# A Minibinder Against a Streptomyces ATP-Binding Protein

An arginine stands out in the binding site of this Streptomyces ATP-binding protein, a positive charge on a helical surface rich in acidic and aliphatic side chains. The binder is a helical miniprotein of 77 residues. All structures and binding effects described here are computed, and none is measured.

Target sequence: MDTATATATAIATAPASASAPEPPTHPSTVHHPLPPGPQAAREARRVAAWLLAVHPVGRPHDTTEDILLIVSELTSNALRHARPPYALTLSVESGRAGIALSDASPSLPRQHGGRGPLATRGRGLAIIRALGAELFVSPAPLGKQVIAVLTWPE

Starting binder: MNSMQKLAIVRKARAAVKKHSNGDKKGLKKDVLKIVKELRKDYGNDPELIRVEKLVLSLIEKGEFHGIVVAFIFFLF

Predicted complex (target, then binder):
């Protein structure tokens, strides 16, 4: 069990002794419930950084950094605009990552000319597209997921 | 500082790490301190910025350059 990659250094320095989620059992996907309120963003970053540090499939360091940015911005968007409970789902495979933030607010119809859930009013969603990720909203049983898909050359 | 300005800082840190990927600690330290100086214009003596400065200088000394960009991300976002 080696979490000592440079990517994990900030997490390993900021108490790795804080309860890390169970390591993935060889799947490339983790689902992690988040606390309500401001701790959600910190927990989401911690979980994502830890998973990315221990994941066996390599990727560029820039891609790891971009995934962490996307996690932060999706979580912040949910905190500003949506109701808990929140959950992070992160899936990483060769050349692609899926990052989903679940919340308990219903998905809304697309709004024209406006500030819908994927509009730039949250600023962080604009940054996700600036990183080259595609954004989606999907209904879910108790609310919705906001999903970012990032791809990169292998 | 707005989100696009924060992204520009992250990209600047990433470029500095790539520029010194040969292990040039002195050069990287110089570039990183310029970034911290730029951030100080917006954040002043924010204790979190001081903590990040100490952390990134420690990472440079250890030769753990890849953690530097993550440290700036966690501060900015």
């Amino acid at each position: 069990m080696d979490t000592a990659t440079a990517t994990a250094t900030a997490i390993a320095t900021a108490p790795a002794s804080a309860s890390a989620p169970e390591p993935p059992t060889h799947p490339s996907t983790v689902h992690h419930p988040l606390p309500p309120g401001p701790q959600a963003a910190r927990e989401a970053r911690r979980v994502a950084a830890w998973l990315l540090a221990v994941h066996p499939v390599g990727r560029p360091h820039d891609t790891t950094e971009d995934i962490l940015l996307i996690v932060s911005e999706l979580t912040s968007n949910a905190l500003r605009h949506a109701r808990p409970p929140y959950a992070l789902t992160l899936s990483v495979e060769s050349g692609r990552a899926g990052i989903a933030l679940s919340d308990a607010s219903p998905s809304l119809p697309r709004q024209h000319g406006g500030r819908g859930p994927l509009a730039t009013r949250g600023r962080g969603l604009a940054i996700i597209r600036a990183l080259g990720a595609e954004l989606f909203v999907s209904p879910a049983p108790l609310g919705k997921q906001v999903i970012a898909v990032l791809t990169w050359p292998e | 500082m707005n989100s696009m300005q924060k992204l520009a800082i992250v990209r600047k840190a990433r470029a500095a790490v790539k520029k010194h990927s040969n292990g040039d600690k002195k050069g990287l330290k110089k570039d990183v301190l310029k970034i911290v100086k730029e951030l100080r214009k917006d954040y002043g003596n924010d204790p979190e910025l001081i903590r990040v400065e100490k952390l990134v200088l420690s990472l440079i000394e250890k030769g753990e350059f890849h953690g530097i960009v993550v440290a700036f991300i966690f501060f900015l976002f």

Substitutions are always in the binder. Each mutant is made from and compared with the current lead, initially the starting design.

## Helix 4 and the C-terminus

With lysine in place of Phe77, the binder is predicted to bind less tightly. The terminal phenylalanine rests against the target's Leu69, Glu73 and Ile127, whereas the mutant cannot be placed reliably. Lysine could in principle pair with the glutamate, but probably covers the hydrophobic neighbours poorly.

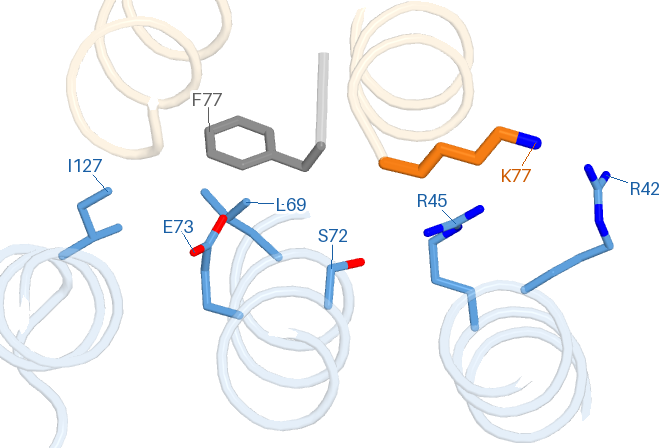
Lysine (orange) in place of Phe77 (gray), with target residues in blue, including Leu69, Glu73 and Ile127. Dashes in these pictures mark polar contacts in a single prediction; the text follows the consensus of the predictions, so the two can differ.

Tyrosine in place of Val69 gives a binder that is expected to bind worse. Valine lies against the target's Glu65, and the mutant's position is uncertain. A phenol ring may be too large for this spot.

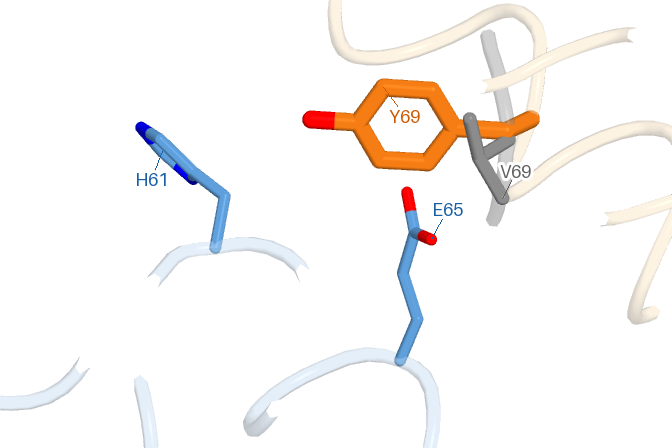
Tyrosine in place of Val69, near target His61 and Glu65.

For tyrosine in place of His66 together with lysine in place of Phe77, the computed result is a loss in binding. Histidine touches and hydrogen-bonds to the target's His61, but neither new residue has dependable contacts. Since the lysine is unfavorable alone, the tyrosine's effect remains unknown.

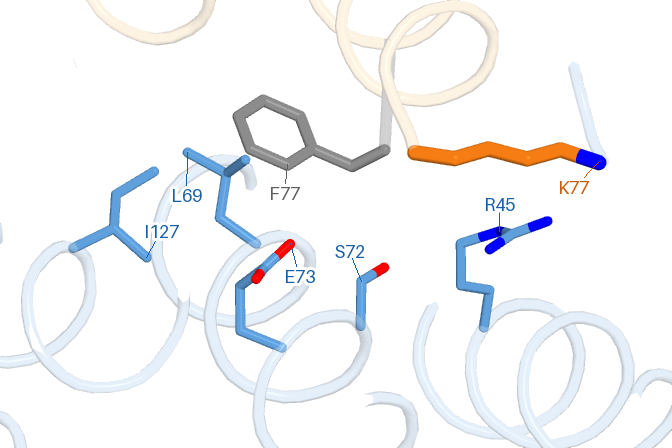
Lysine in place of Phe77, overlaid on the earlier pose near target Leu69, Glu73 and Ile127.

## The acidic cluster and its flanks

If histidine is put in place of Arg14, binding is predicted to be poorer. This helix 1 arginine forms salt bridges with the target's Asp62, Glu65 and Asp66. The mutant has no clear binding geometry, and histidine, shorter and mostly neutral, probably cannot span these carboxylates.

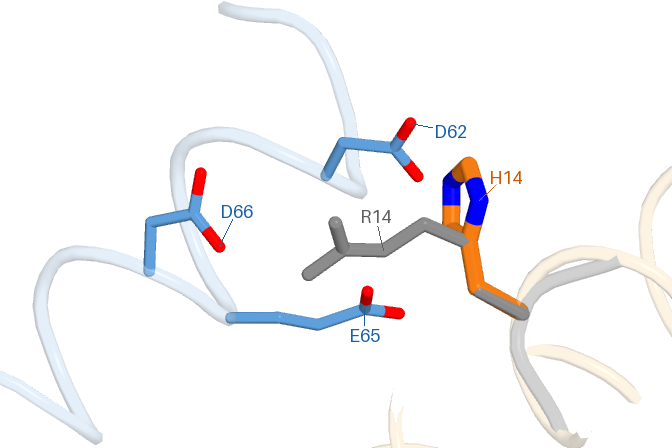
Histidine in place of Arg14, overlaid on the earlier pose near target Asp62, Glu65 and Asp66.

Leucine in place of Phe74 lowers the binder's modelled affinity. The ring lies against the target's Arg45, while leucine's contacts are unresolved. An aromatic face can attract a cation, and an aliphatic side chain may offer nothing in exchange.

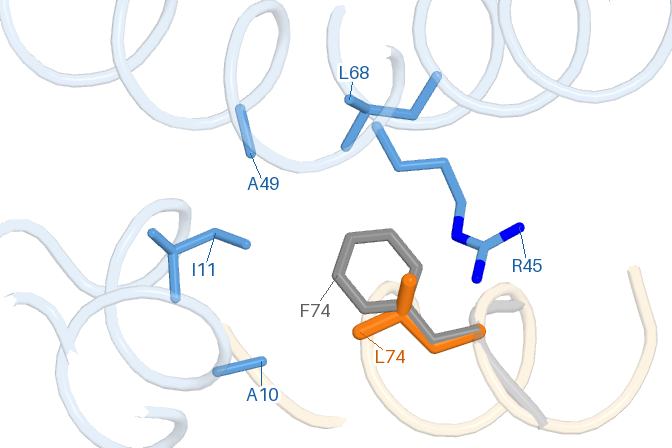
Leucine in place of Phe74, overlaid on the earlier pose near target Ile11, Arg45 and Leu68.

The mutant with glutamate in place of Ser3 and lysine in place of Val69 underperforms the current lead in predicted binding. Serine only grazes the target's Arg123 and Ile127, and valine meets its Glu65. No trustworthy complex emerges, and the loss cannot be assigned to either substitution.

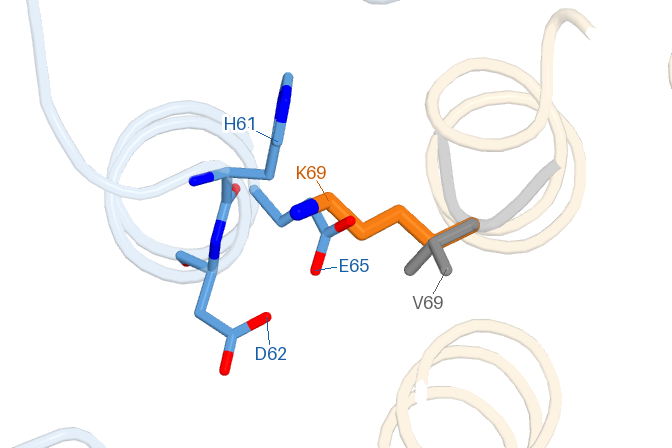
Lysine in place of Val69, overlaid on the earlier pose near target His61, Asp62 and Glu65.

With arginine in place of Leu7, the binder is computed to bind less tightly. Leucine makes a hydrophobic contact with the target's Ile127. The mutant's placement is unclear, but burying a charge there would probably be costly.

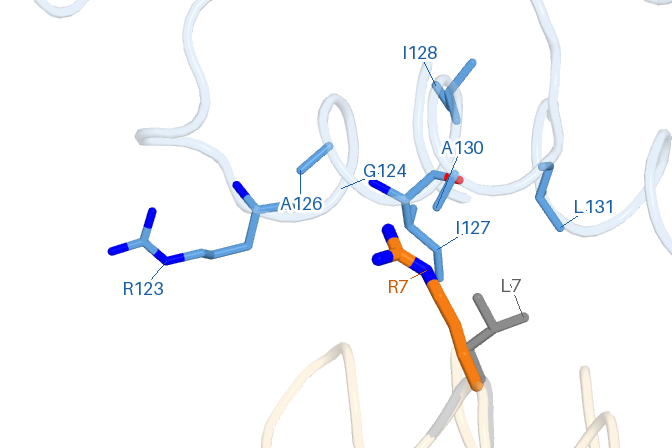
Arginine in place of Leu7, overlaid on the earlier pose near target Ile127, Ala130 and Leu131.

Carrying histidine in place of Arg14 and glutamine in place of His66, the binder is expected to bind worse. The original residues engage the target's acidic cluster and His61, respectively, and the mutant finds no settled arrangement. Glutamine evidently fails to rescue a substitution that is unfavorable by itself.

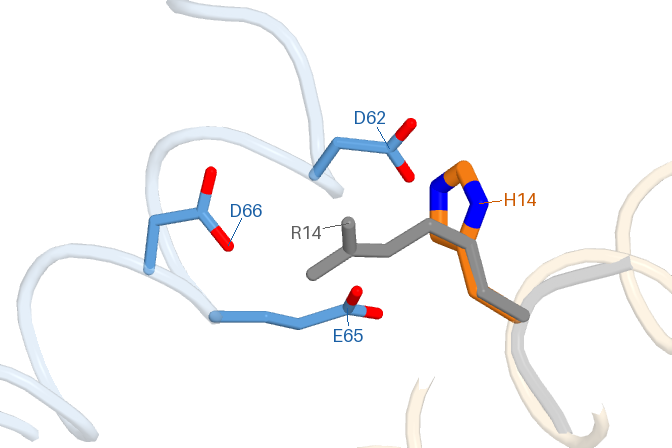
Histidine in place of Arg14 in the double mutant, overlaid near target Asp62, Glu65 and Asp66.

For lysine in place of Arg14, the prediction is a loss in binding. The charge is preserved, yet the mutant cannot be positioned with confidence. Arginine's broad guanidinium group probably bridges the target's Asp62, Glu65 and Asp66 in a way that an ammonium group cannot.

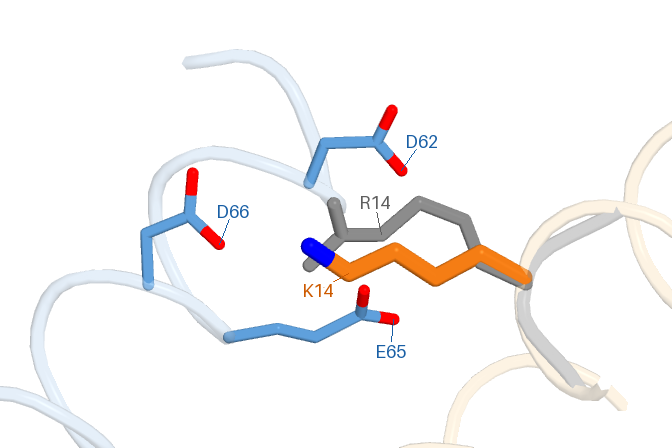
Lysine in place of Arg14, overlaid on the earlier pose near target Asp62, Glu65 and Asp66.

If methionine stands in place of Ile73 and tryptophan in place of Phe77, binding is expected to be poorer. Both original residues touch the target's Leu69, and isoleucine also meets its Glu65. The new contacts are uncertain; added flexibility, added bulk or both may spoil the fit.

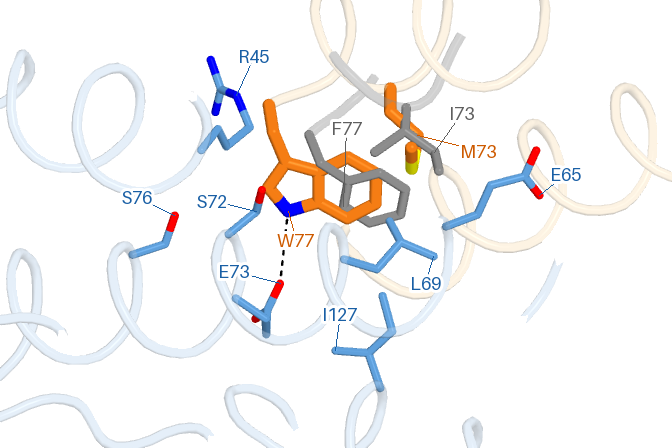
Methionine in place of Ile73 and tryptophan in place of Phe77, near target Glu65, Leu69 and Ile127.

## Helices 3 and 4, behind and along the contact face

Alanine in place of Val52 and methionine in place of Val56 together raise the modelled affinity greatly. Neither helix 3 position keeps steady contact with the target, before or after. Elsewhere, the binder's Ser3 now settles against target Ile127, and its Met4 against target Ala126. Internal repacking may seat helix 1 better, though neither substitution can be credited alone. This mutant becomes the current lead.

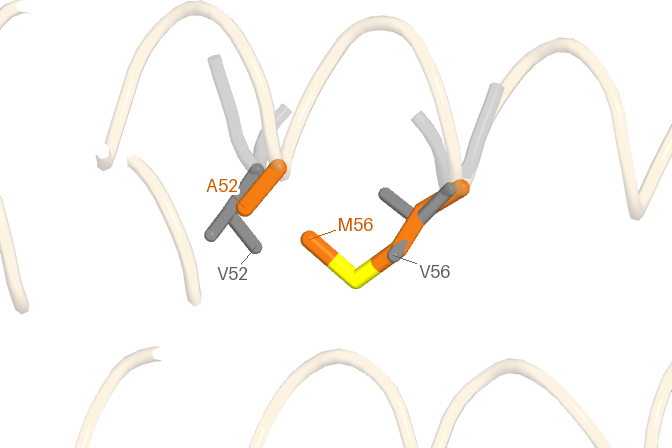
Alanine in place of Val52 and methionine in place of Val56, with no target residue close enough to draw.

The mutant with methionine in place of Phe74 and leucine in place of Phe77 falls far short of the current lead in predicted binding. In that lead, binder Phe74 touches target Ile11 and Arg45. Binder Phe77 lies against target Leu69, Ser72, Glu73 and Ile127, and its backbone hydrogen-bonds to target Arg45. Removing both rings leaves no dependable complex, perhaps through lost packing, but their shares cannot be separated.

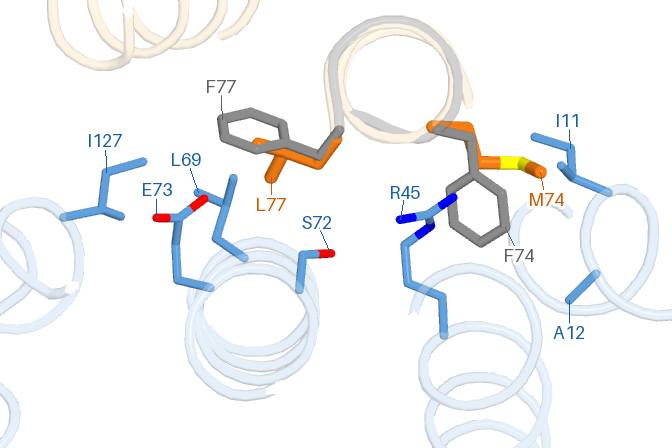
Methionine in place of Phe74 and leucine in place of Phe77, overlaid near target Arg45, Leu69 and Ile127.

With valine in place of Ile68, the binder is predicted to bind more tightly. This helix 4 side chain loses a methylene group and has no persistent target contact in either form, so the contacts do not explain the gain. The valine is carried forward in the current lead.

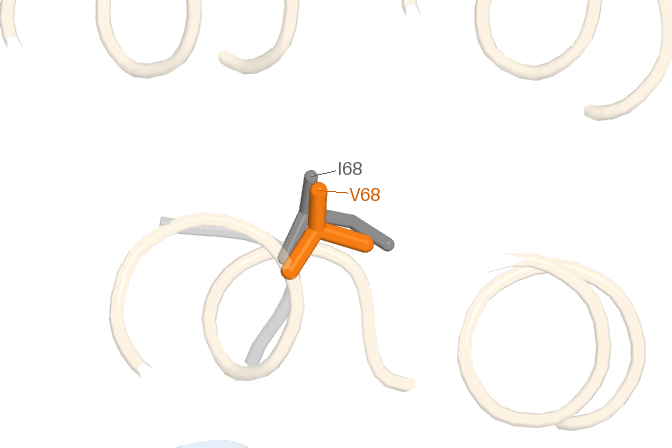
Valine in place of Ile68, with no target residue close enough to draw.

## The charged residues of the site

With tryptophan in place of Met4 and histidine in place of Arg14, the binder is expected to bind far worse. In the current lead, the methionine touches target Ile127 and the arginine bridges the acidic cluster. The mutant's orientation is undetermined. Losing the arginine is a likely cause, although tryptophan may contribute.

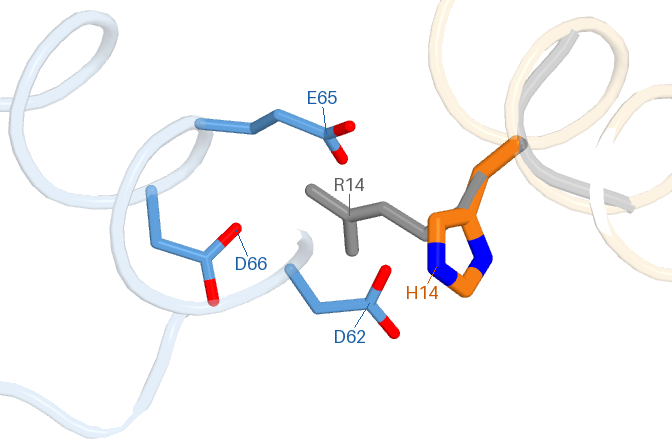
Histidine in place of Arg14, overlaid on the earlier pose beside target Asp62, Glu65 and Asp66.

For tyrosine in place of Lys18, the computed result is a large loss in binding. Lysine forms a salt bridge with the target's Asp62, and the mutant has no convincing bound arrangement. Neutral tyrosine cannot supply that ion pair, which suggests that the cluster needs positive charge beyond the binder's Arg14.

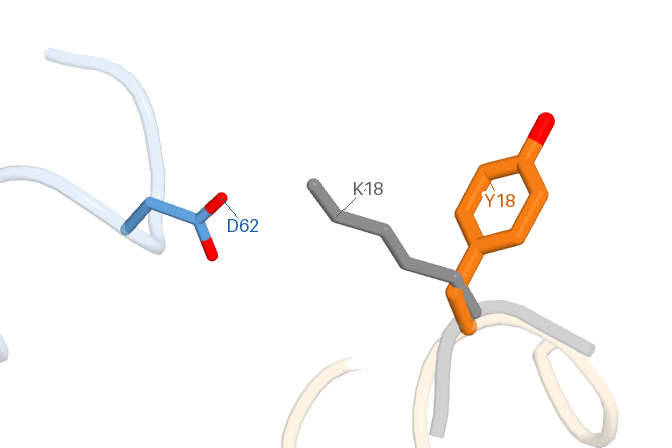
Tyrosine in place of Lys18, near target Asp62.

If lysine is put in place of Arg14 in the current lead, binding is predicted to be far poorer. Arginine here lies along the target's Asp62 and Glu65 and forms salt bridges with both and with its Asp66. Lysine again yields no reliable placement, supporting the inference that shape and hydrogen bonding matter alongside charge.

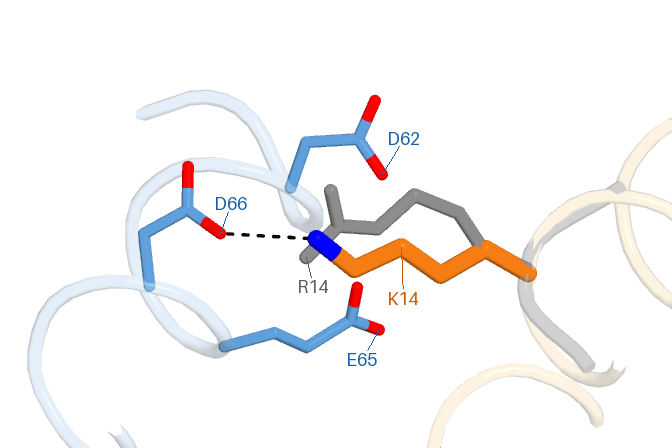
Lysine in place of Arg14, near target Asp62, Glu65 and Asp66.

Aspartate in place of Phe74 raises the modelled affinity greatly. A salt bridge with the target's Arg45 replaces the ring's packing against it, while the backbone hydrogen bond from binder Phe77 to that arginine is lost. A carboxylate probably complements the arginine better than an aromatic face, whereas leucine and methionine offer neither. The aspartate is kept.

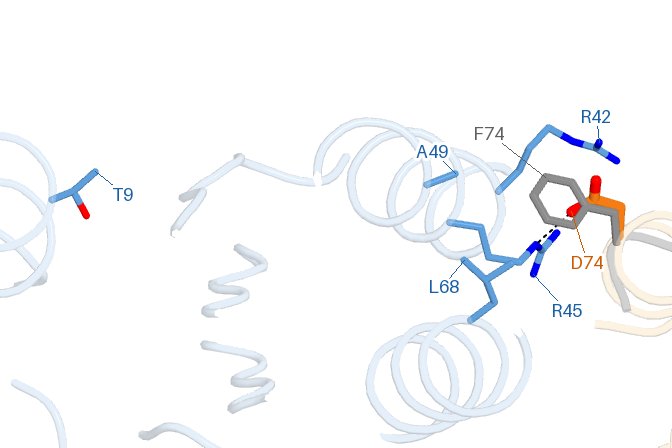
Aspartate in place of Phe74, near target Arg42, Arg45 and Leu68.

## The whole interface

The best design overall carries alanine in place of Val52, methionine in place of Val56, valine in place of Ile68 and aspartate in place of Phe74. It is predicted to bind far better than the starting design, and its interface is modelled with confidence.

Final binder: MNSMQKLAIVRKARAAVKKHSNGDKKGLKKDVLKIVKELRKDYGNDPELIRAEKLMLSLIEKGEFHGVVVAFIDFLF

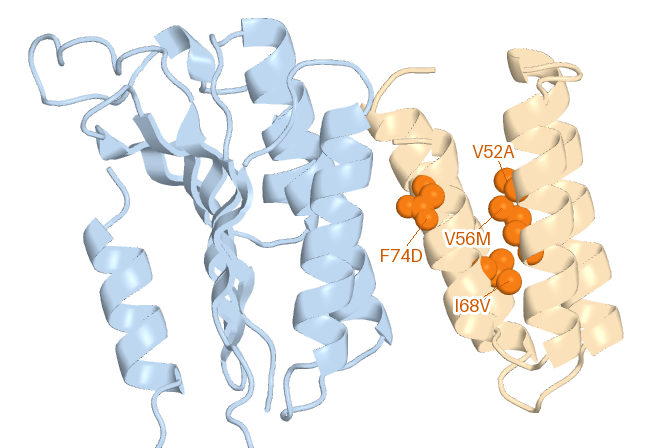
The final complex, with the target pale blue, the binder pale orange and side chains that differ from the start as orange spheres.

The predictions favor a binder that answers both charged regions of this target. Arginine at binder position 14 and lysine at 18 serve the acidic cluster, while aspartate at 74 pairs with the target's Arg45.

They also favor keeping the hydrophobic contacts: leucine at binder position 7 against target Ile127 and Leu131, compact valine at 69 against target Glu65, and phenylalanine at 77 across target Leu69 and Ile127. The binder's His66 and Ile73 belong to this face too, though neither is varied alone. Away from the target, the preferred binder residues are alanine at 52 together with methionine at 56, and valine at 68.

The predictions argue against lysine or histidine at binder position 14, tyrosine at 18 or 69, a positive charge at 7 or 77, and leucine at 74, where the target's arginine seems best served by an opposite charge.